The starting design was a nanobody (VHH) modelled against an intracellular proteinase inhibitor BsuPI domain-containing protein from Halobacteria. It lay across the target's strands and loops, using all three CDRs and part of its framework. All structures and binding outcomes were computed rather than measured.

Target sequence: MTLESDVTATPGDGNVEFELTVRNPGDDPVDVTFRSGLKADFAVLEDDREIWRASDGRMFTQALQSETFESDSERAYSGGWPDPTPGYYTVVATLDIMEADVEARTDFSV

Starting design: EVQVVESGGGLVQPGGSLRLSCAASGFSSDLSVDAMAWYRQAPGNQHERVAIIDSAGNTIYRDSVKGRFTISRDNAKNTGYLQMNSLKSEDTAVYYCATFVTRRSRPRKYKIYWGQGTQVTVSS

This is the structural model for those sequences.
Amino acid sequence: MTLESDVTATPGDGNVEFELTVRNPGDDPVDVTFRSGLKADFAVLEDDREIWRASDGRMFTQALQSETFESDSERAYSGGWPDPTPGYYTVVATLDIMEADVEARTDFSV
Amino acid sequence: EVQVVESGGGLVQPGGSLRLSCAASGFSSDLSVDAMAWYRQAPGNQHERVAIIDSAGNTIYRDSVKGRFTISRDNAKNTGYLQMNSLKSEDTAVYYCATFVTRRSRPRKYKIYWGQGTQVTVSS
């Protein structure tokens, strides 16, 4: 089972919008399991030090949730970093599933 | 080394019941079973997840088995169960147990251990 991922960072008015795209390039459907309402998480790094994380201070339902990635399908998961300071950063996006490690990174500037 | 062994399969008439068991063993003290799942594969079909249960007892079922199948686990024995009621011919498959094992130092990093499978045949 192999999922592919990519993240984009789009600076805008007073925030940076992140989008994690996860794709199943294989021929078989892939079932994934989330432990809670947290599906994707986004961390912003400056000089390899985490300065912000989207999930910090948030509460999530504690029920299992499932999604199916059909063959050649993809899903997008969004996040945002409010009130960013000017600088150079990396976003690390993760899909919080049990079945595989799914992570993407990209550099961006504000 | 972690081992996973299924049992309880067999031949049953439509409308009948079977109970599958999944025994997981061979854990070092730094490992734990975070979740157990049942998968199945029929001839000519793709592998599909039937049900999953976490260590707190939360469950998800495939829509086609919901209301007929019940997954459960005994955490002390590292054993999972699938109670299958109101069986239909479309439930005929090899059933596989999967255990999602994590090291206590890295609780979000899973390794999945699979059994060899147990045959369930529903035939009139």

With each chain numbered sequentially, binder A35, F100 and Y110 gathered around target M98, while binder D54, N58 and I60 covered target L64. Binder D34, R49, R108 and K109 formed salt bridges with target R35, E99, D96 and D101, respectively. Each round's replacements were made in the working design, the best binder so far, and judged against it.

In round 1, with D34Y in CDR1, the binder was predicted to bind far less readily. The aspartate had paired with target R35, and the variant had no reliable pose. Tyrosine may have been too bulky for this site.

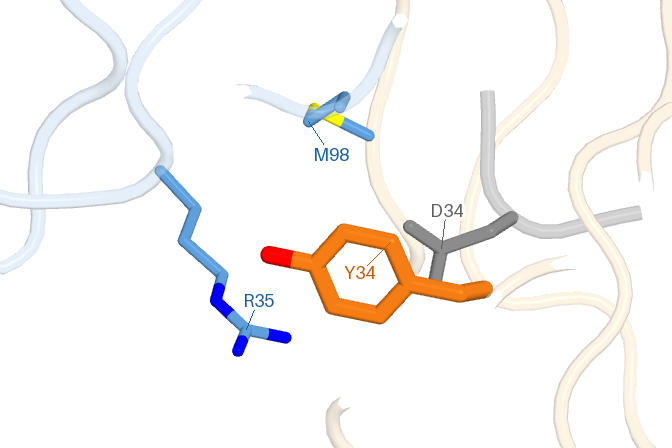
D34Y near target R35 and M98, with the old side chain gray, the new one orange and target residues blue. Here and below, any dashes link polar atoms that lie close in one sampled model; the text counts only contacts that most of the models share.

In round 2, given F100R in CDR3, predicted binding dropped sharply. The phenylalanine had rested against target M98 and E99, and the variant could not be placed with confidence. The nearby glutamate apparently did not compensate for putting a charge against methionine.

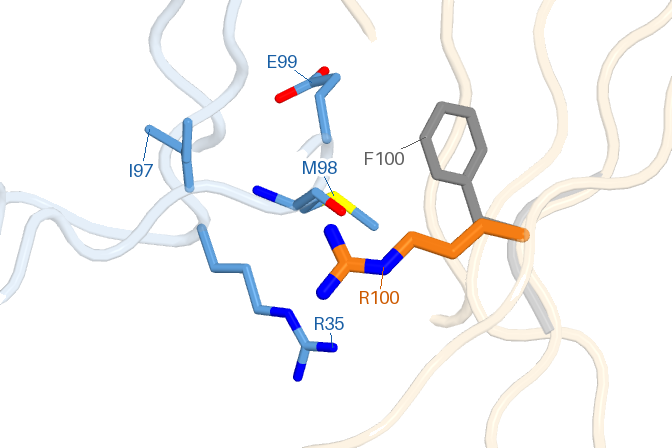
F100R, laid onto the earlier pose, with target R35, I97, M98 and E99.

Round 3 combined A35Y in CDR1 with I60L in CDR2, and predicted affinity was far down. The alanine had touched target M98, and the isoleucine target L64, Q65 and S66. No dependable pose emerged. Crowding by tyrosine was plausible, but this round could not separate the replacements.

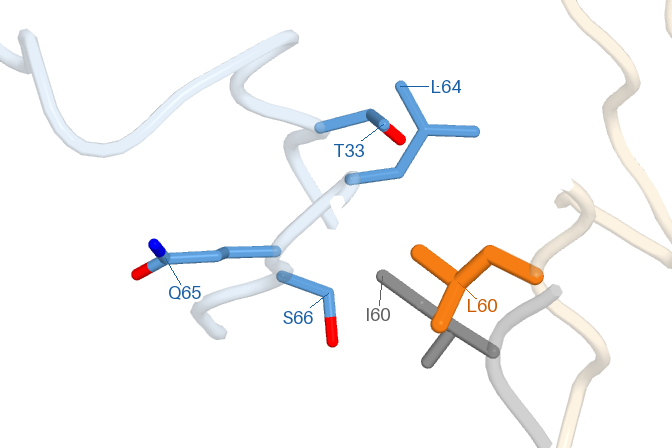
I60L beside target T33, L64, Q65 and S66.

For the round 4 variant, Y110M with I112H in CDR3, modelled binding deteriorated. Methionine kept the tyrosine's packing against target R35 and M98 but lost its hydrogen bond to R35, while histidine, like isoleucine, only grazed the target. Binder R108 also lost its salt bridge to target D96 and approached the like-charged target R53, so several causes were possible.

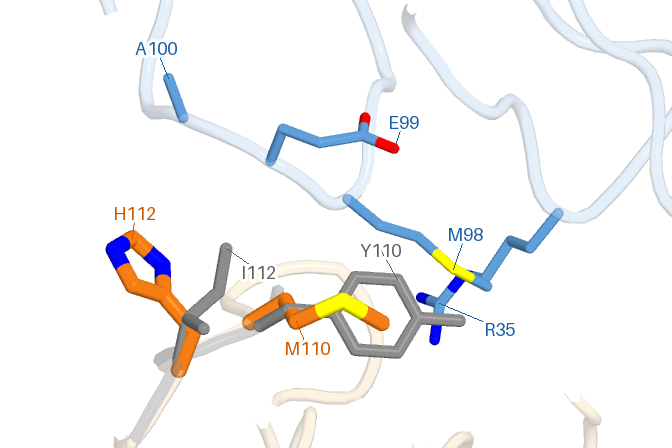
Y110M and I112H, the old binder laid onto the new pose, with target R35, M98, E99 and A100.

Carrying D34E and Y110W in round 5, the binder was expected to bind less readily. The longer glutamate did not keep the salt bridge to target R35, and tryptophan packed against target R35 and M98 without the hydrogen bond. These losses may have outweighed new packing between binder I112 and target E99.

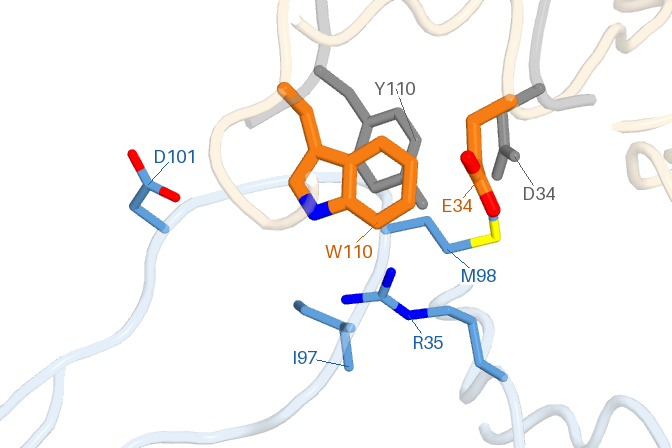
Y110W and D34E with target R35, I97, M98 and D101.

With R108K in CDR3 in round 6, predicted binding stayed level, and the replacement was not kept. Lysine only brushed target D96, suggesting that the arginine's salt bridge there contributed little.

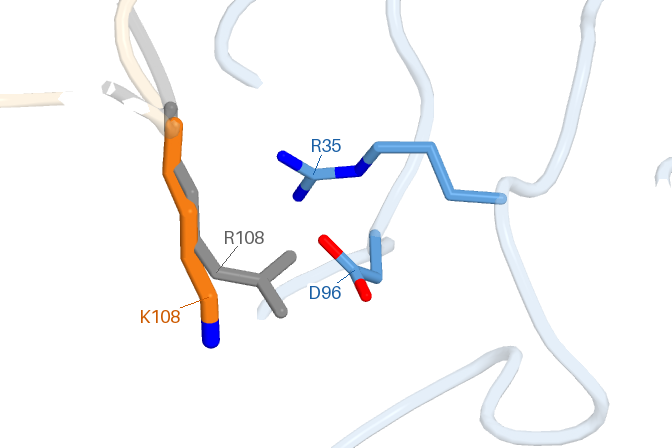
R108K near target R35 and D96.

Round 7 introduced D54V in CDR2, and predicted affinity went up. Both side chains lay against target L64, but nonpolar valine presumably suited leucine better than a carboxylate, which is costly to shield from water. Binder R49 gained a backbone hydrogen bond to target D31, while binder Q46 lost its hydrogen bond to target D28 and binder Y110 its packing against target R35. The variant became the working design.

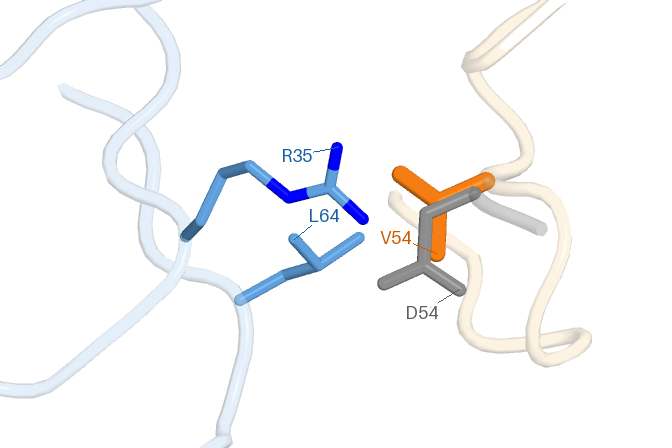
D54V beside target R35 and L64.

For the F100D variant of round 8, computed binding deteriorated severely, and no reliable pose was found. Aspartate removed the ring that had covered target M98 and E99, and its charge may also have repelled that glutamate.

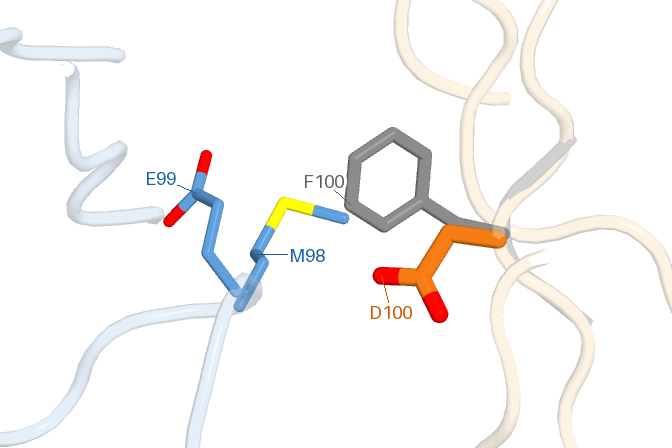
F100D, laid onto the earlier pose, with target M98 and E99.

Bearing Y110Q in round 9, the binder was predicted to engage the target less readily. Glutamine still touched target M98, as binder V54 now did, but the hydrogen bond to target R35 disappeared. Tyrosine's rigid ring and terminal hydroxyl seemed to serve this site better than a flexible amide.

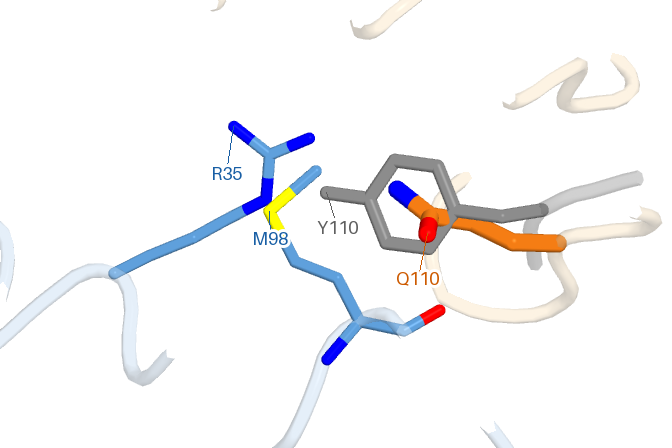
Y110Q with target R35 and M98.

In round 10, given N58D in CDR2, predicted binding rose, and the replacement joined the working design. Aspartate lay against target L64 as asparagine had, and framework H47 of the binder gained a backbone hydrogen bond to target D28. The local contacts did not explain the improvement.

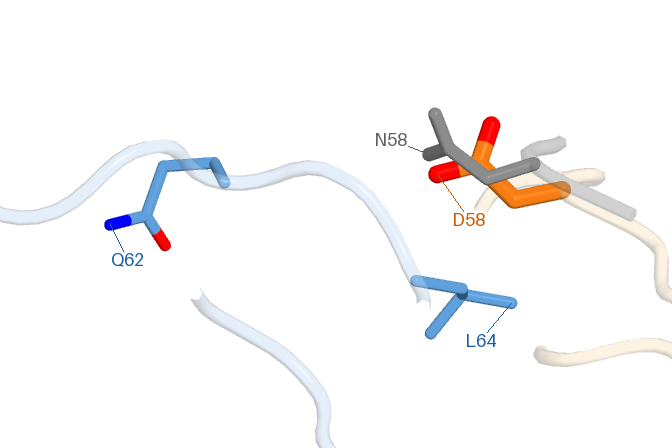
N58D near target Q62 and L64.

Round 11 applied R108K to this working design; predicted affinity was flat, and arginine stayed. It had bridged to target D96 while sitting near the positive target R35, whereas lysine made no lasting contact. Losing both an attraction and a repulsion may have evened out.

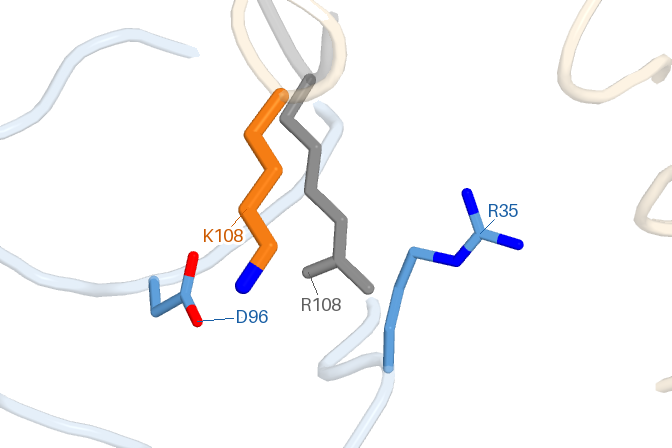
R108K with target R35 and D96.

For the round 12 variant, V54E with Y110V, modelled binding deteriorated greatly. Binder V54 had by then been touching target R35, L64 and M98, of which glutamate kept only L64. Binder V110 reached target M98 but could not hydrogen-bond to target R35, and binder H47 lost its backbone bond. Either replacement could have been responsible.

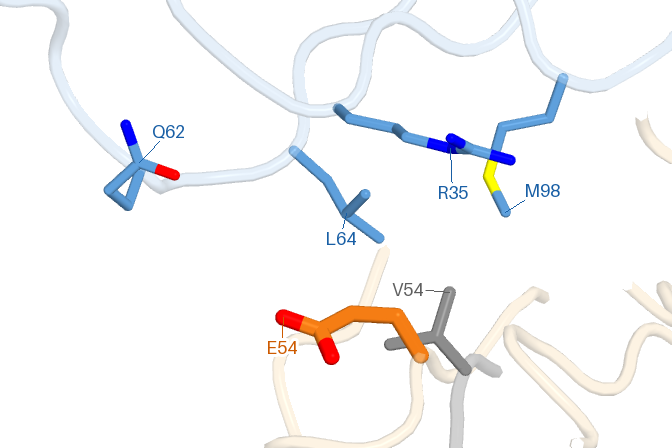
V54E with target R35, Q62, L64 and M98.

With S32I in CDR1 in round 13, the binder was expected to bind as before. Neither side chain made steady contact with the target, and serine was retained.

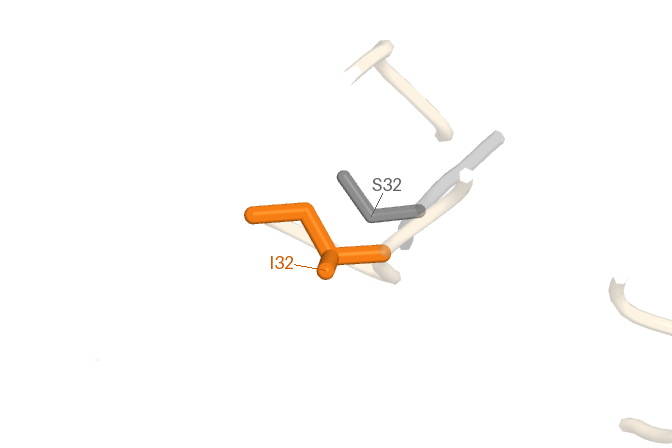
S32I, with no target residue close enough to be drawn.

Given I60L alone in round 14, predicted binding dropped. Leucine met the same target residues, L64, Q65 and S66, but binder H47 lost its backbone bond to target D28. The different branching may have shifted how the binder sat. The loss was milder than in round 3, hinting that A35Y had contributed there, although the backgrounds differed.

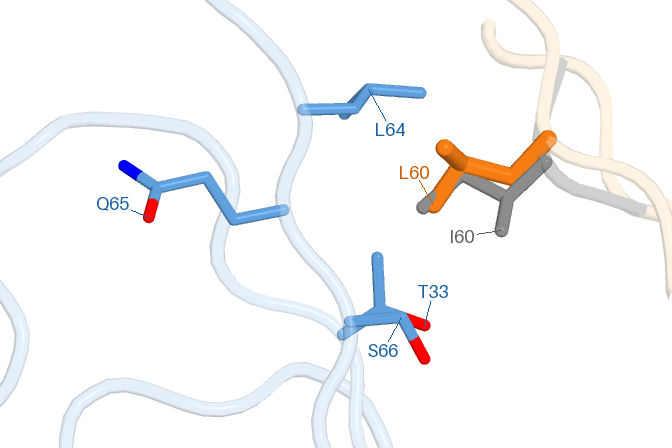
I60L with target T33, L64, Q65 and S66.

Round 15 introduced F100W, and predicted affinity was down. Tryptophan packed against target M98 and hydrogen-bonded to its backbone but no longer lay against target E99. Binder H47 lost its backbone bond, and binder K109 its salt bridge to target D101, suggesting that the larger ring disturbed the wider interface.

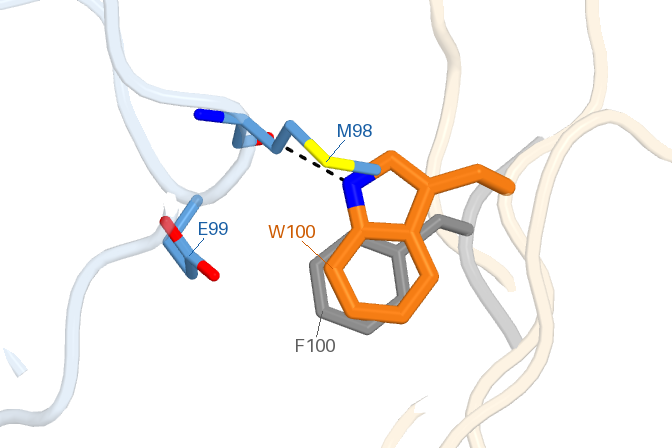
F100W beside target M98 and E99.

For the round 16 variant, D34Q with R108K, computed binding improved, and both replacements entered the working design. Glutamine exchanged the salt bridge to target R35 for a hydrogen bond. Lysine only grazed target D96 and avoided the arginine's close approach to target R35, while binder R49 lost its backbone bond to target D31. Because R108K alone had been neutral on this background, the gain probably came from D34Q or from the combination.

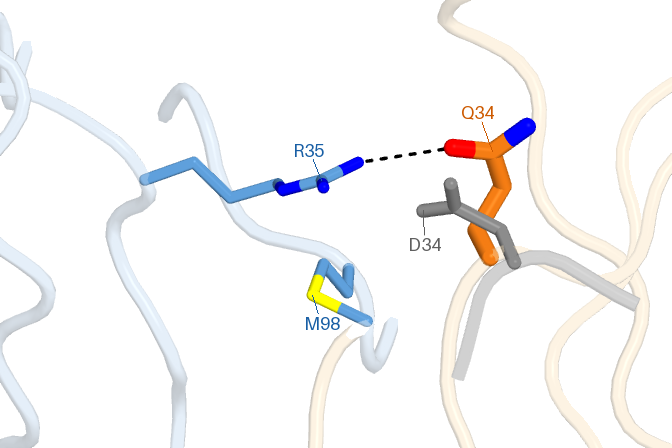
D34Q near target R35 and M98.

Carrying V54S and F100Y in round 17, the binder was predicted to bind far less readily. Serine still touched target L64, and tyrosine kept the ring's packing while adding a hydrogen bond to target E99. Binder Q46, R49 and Y110 regained earlier contacts, but binder H47 lost its hold on target D28. Hydroxyls beside nonpolar side chains may have been costly, though neither replacement was tested alone.

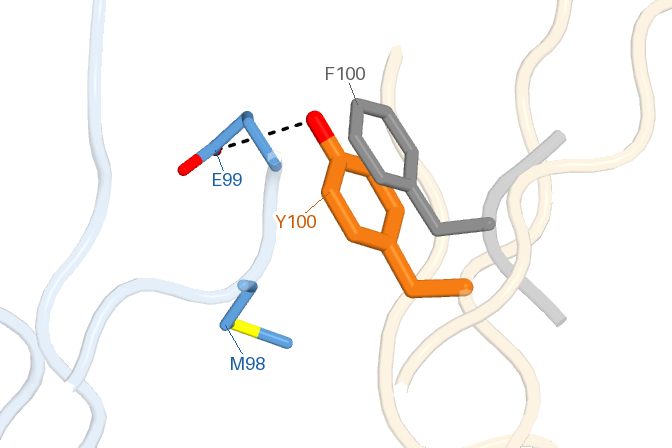
F100Y with target M98 and E99.

In round 18, given F100S, predicted binding dropped steeply, leaving no trustworthy pose. Serine was presumably too small and polar to replace the ring against target M98 and E99.

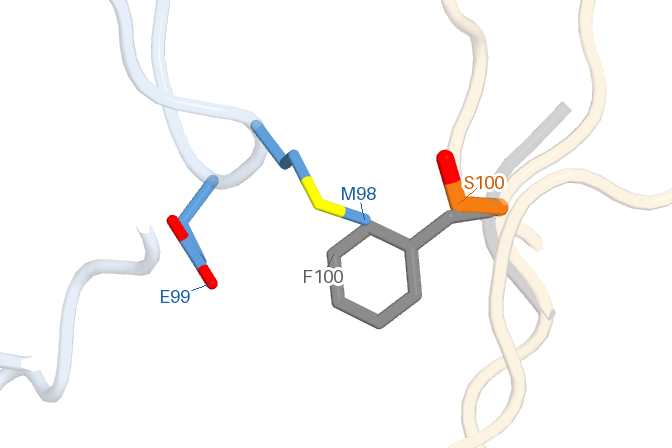
F100S, laid onto the earlier pose, with target M98 and E99.

The best design overall was that of round 16, which carried D34Q, D54V, N58D and R108K. Its interface was modelled with confidence, and its predicted binding was far better than that of the start.

Final design: EVQVVESGGGLVQPGGSLRLSCAASGFSSDLSVQAMAWYRQAPGNQHERVAIIVSAGDTIYRDSVKGRFTISRDNAKNTGYLQMNSLKSEDTAVYYCATFVTRRSRPKKYKIYWGQGTQVTVSS

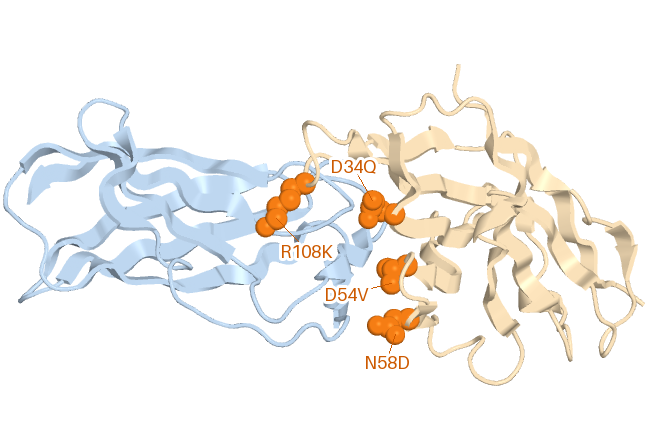
The final complex, with the target pale blue, the binder pale orange and side chains differing from the start as orange spheres.

The predictions favored a binder that fitted nonpolar side chains closely around target M98 and L64. At M98, this meant phenylalanine at binder position 100 and tyrosine at 110, probably with a small residue at 35. At L64, it meant valine at binder position 54 and isoleucine at 60, with aspartate preferred to asparagine at 58. Target R35 did not require a salt bridge, and in the final model it hydrogen-bonded to binder Q34 and S55. The binder's framework, which was never varied, also contributed: R49 bonded to target T33, S66 and E99, Q46 and H47 held the loop around target D28, and Y39 and W114 covered target M1.

Binder positions 32 and 108 tolerated the replacements tried. The predictions disfavored charged, small or larger side chains at binder position 100, tyrosine at 34, leucine at 60 and loss of the tyrosine at 110. Added hydrogen bonds did not reliably raise predicted affinity, which seemed to depend more on side-chain shape and nonpolar fit.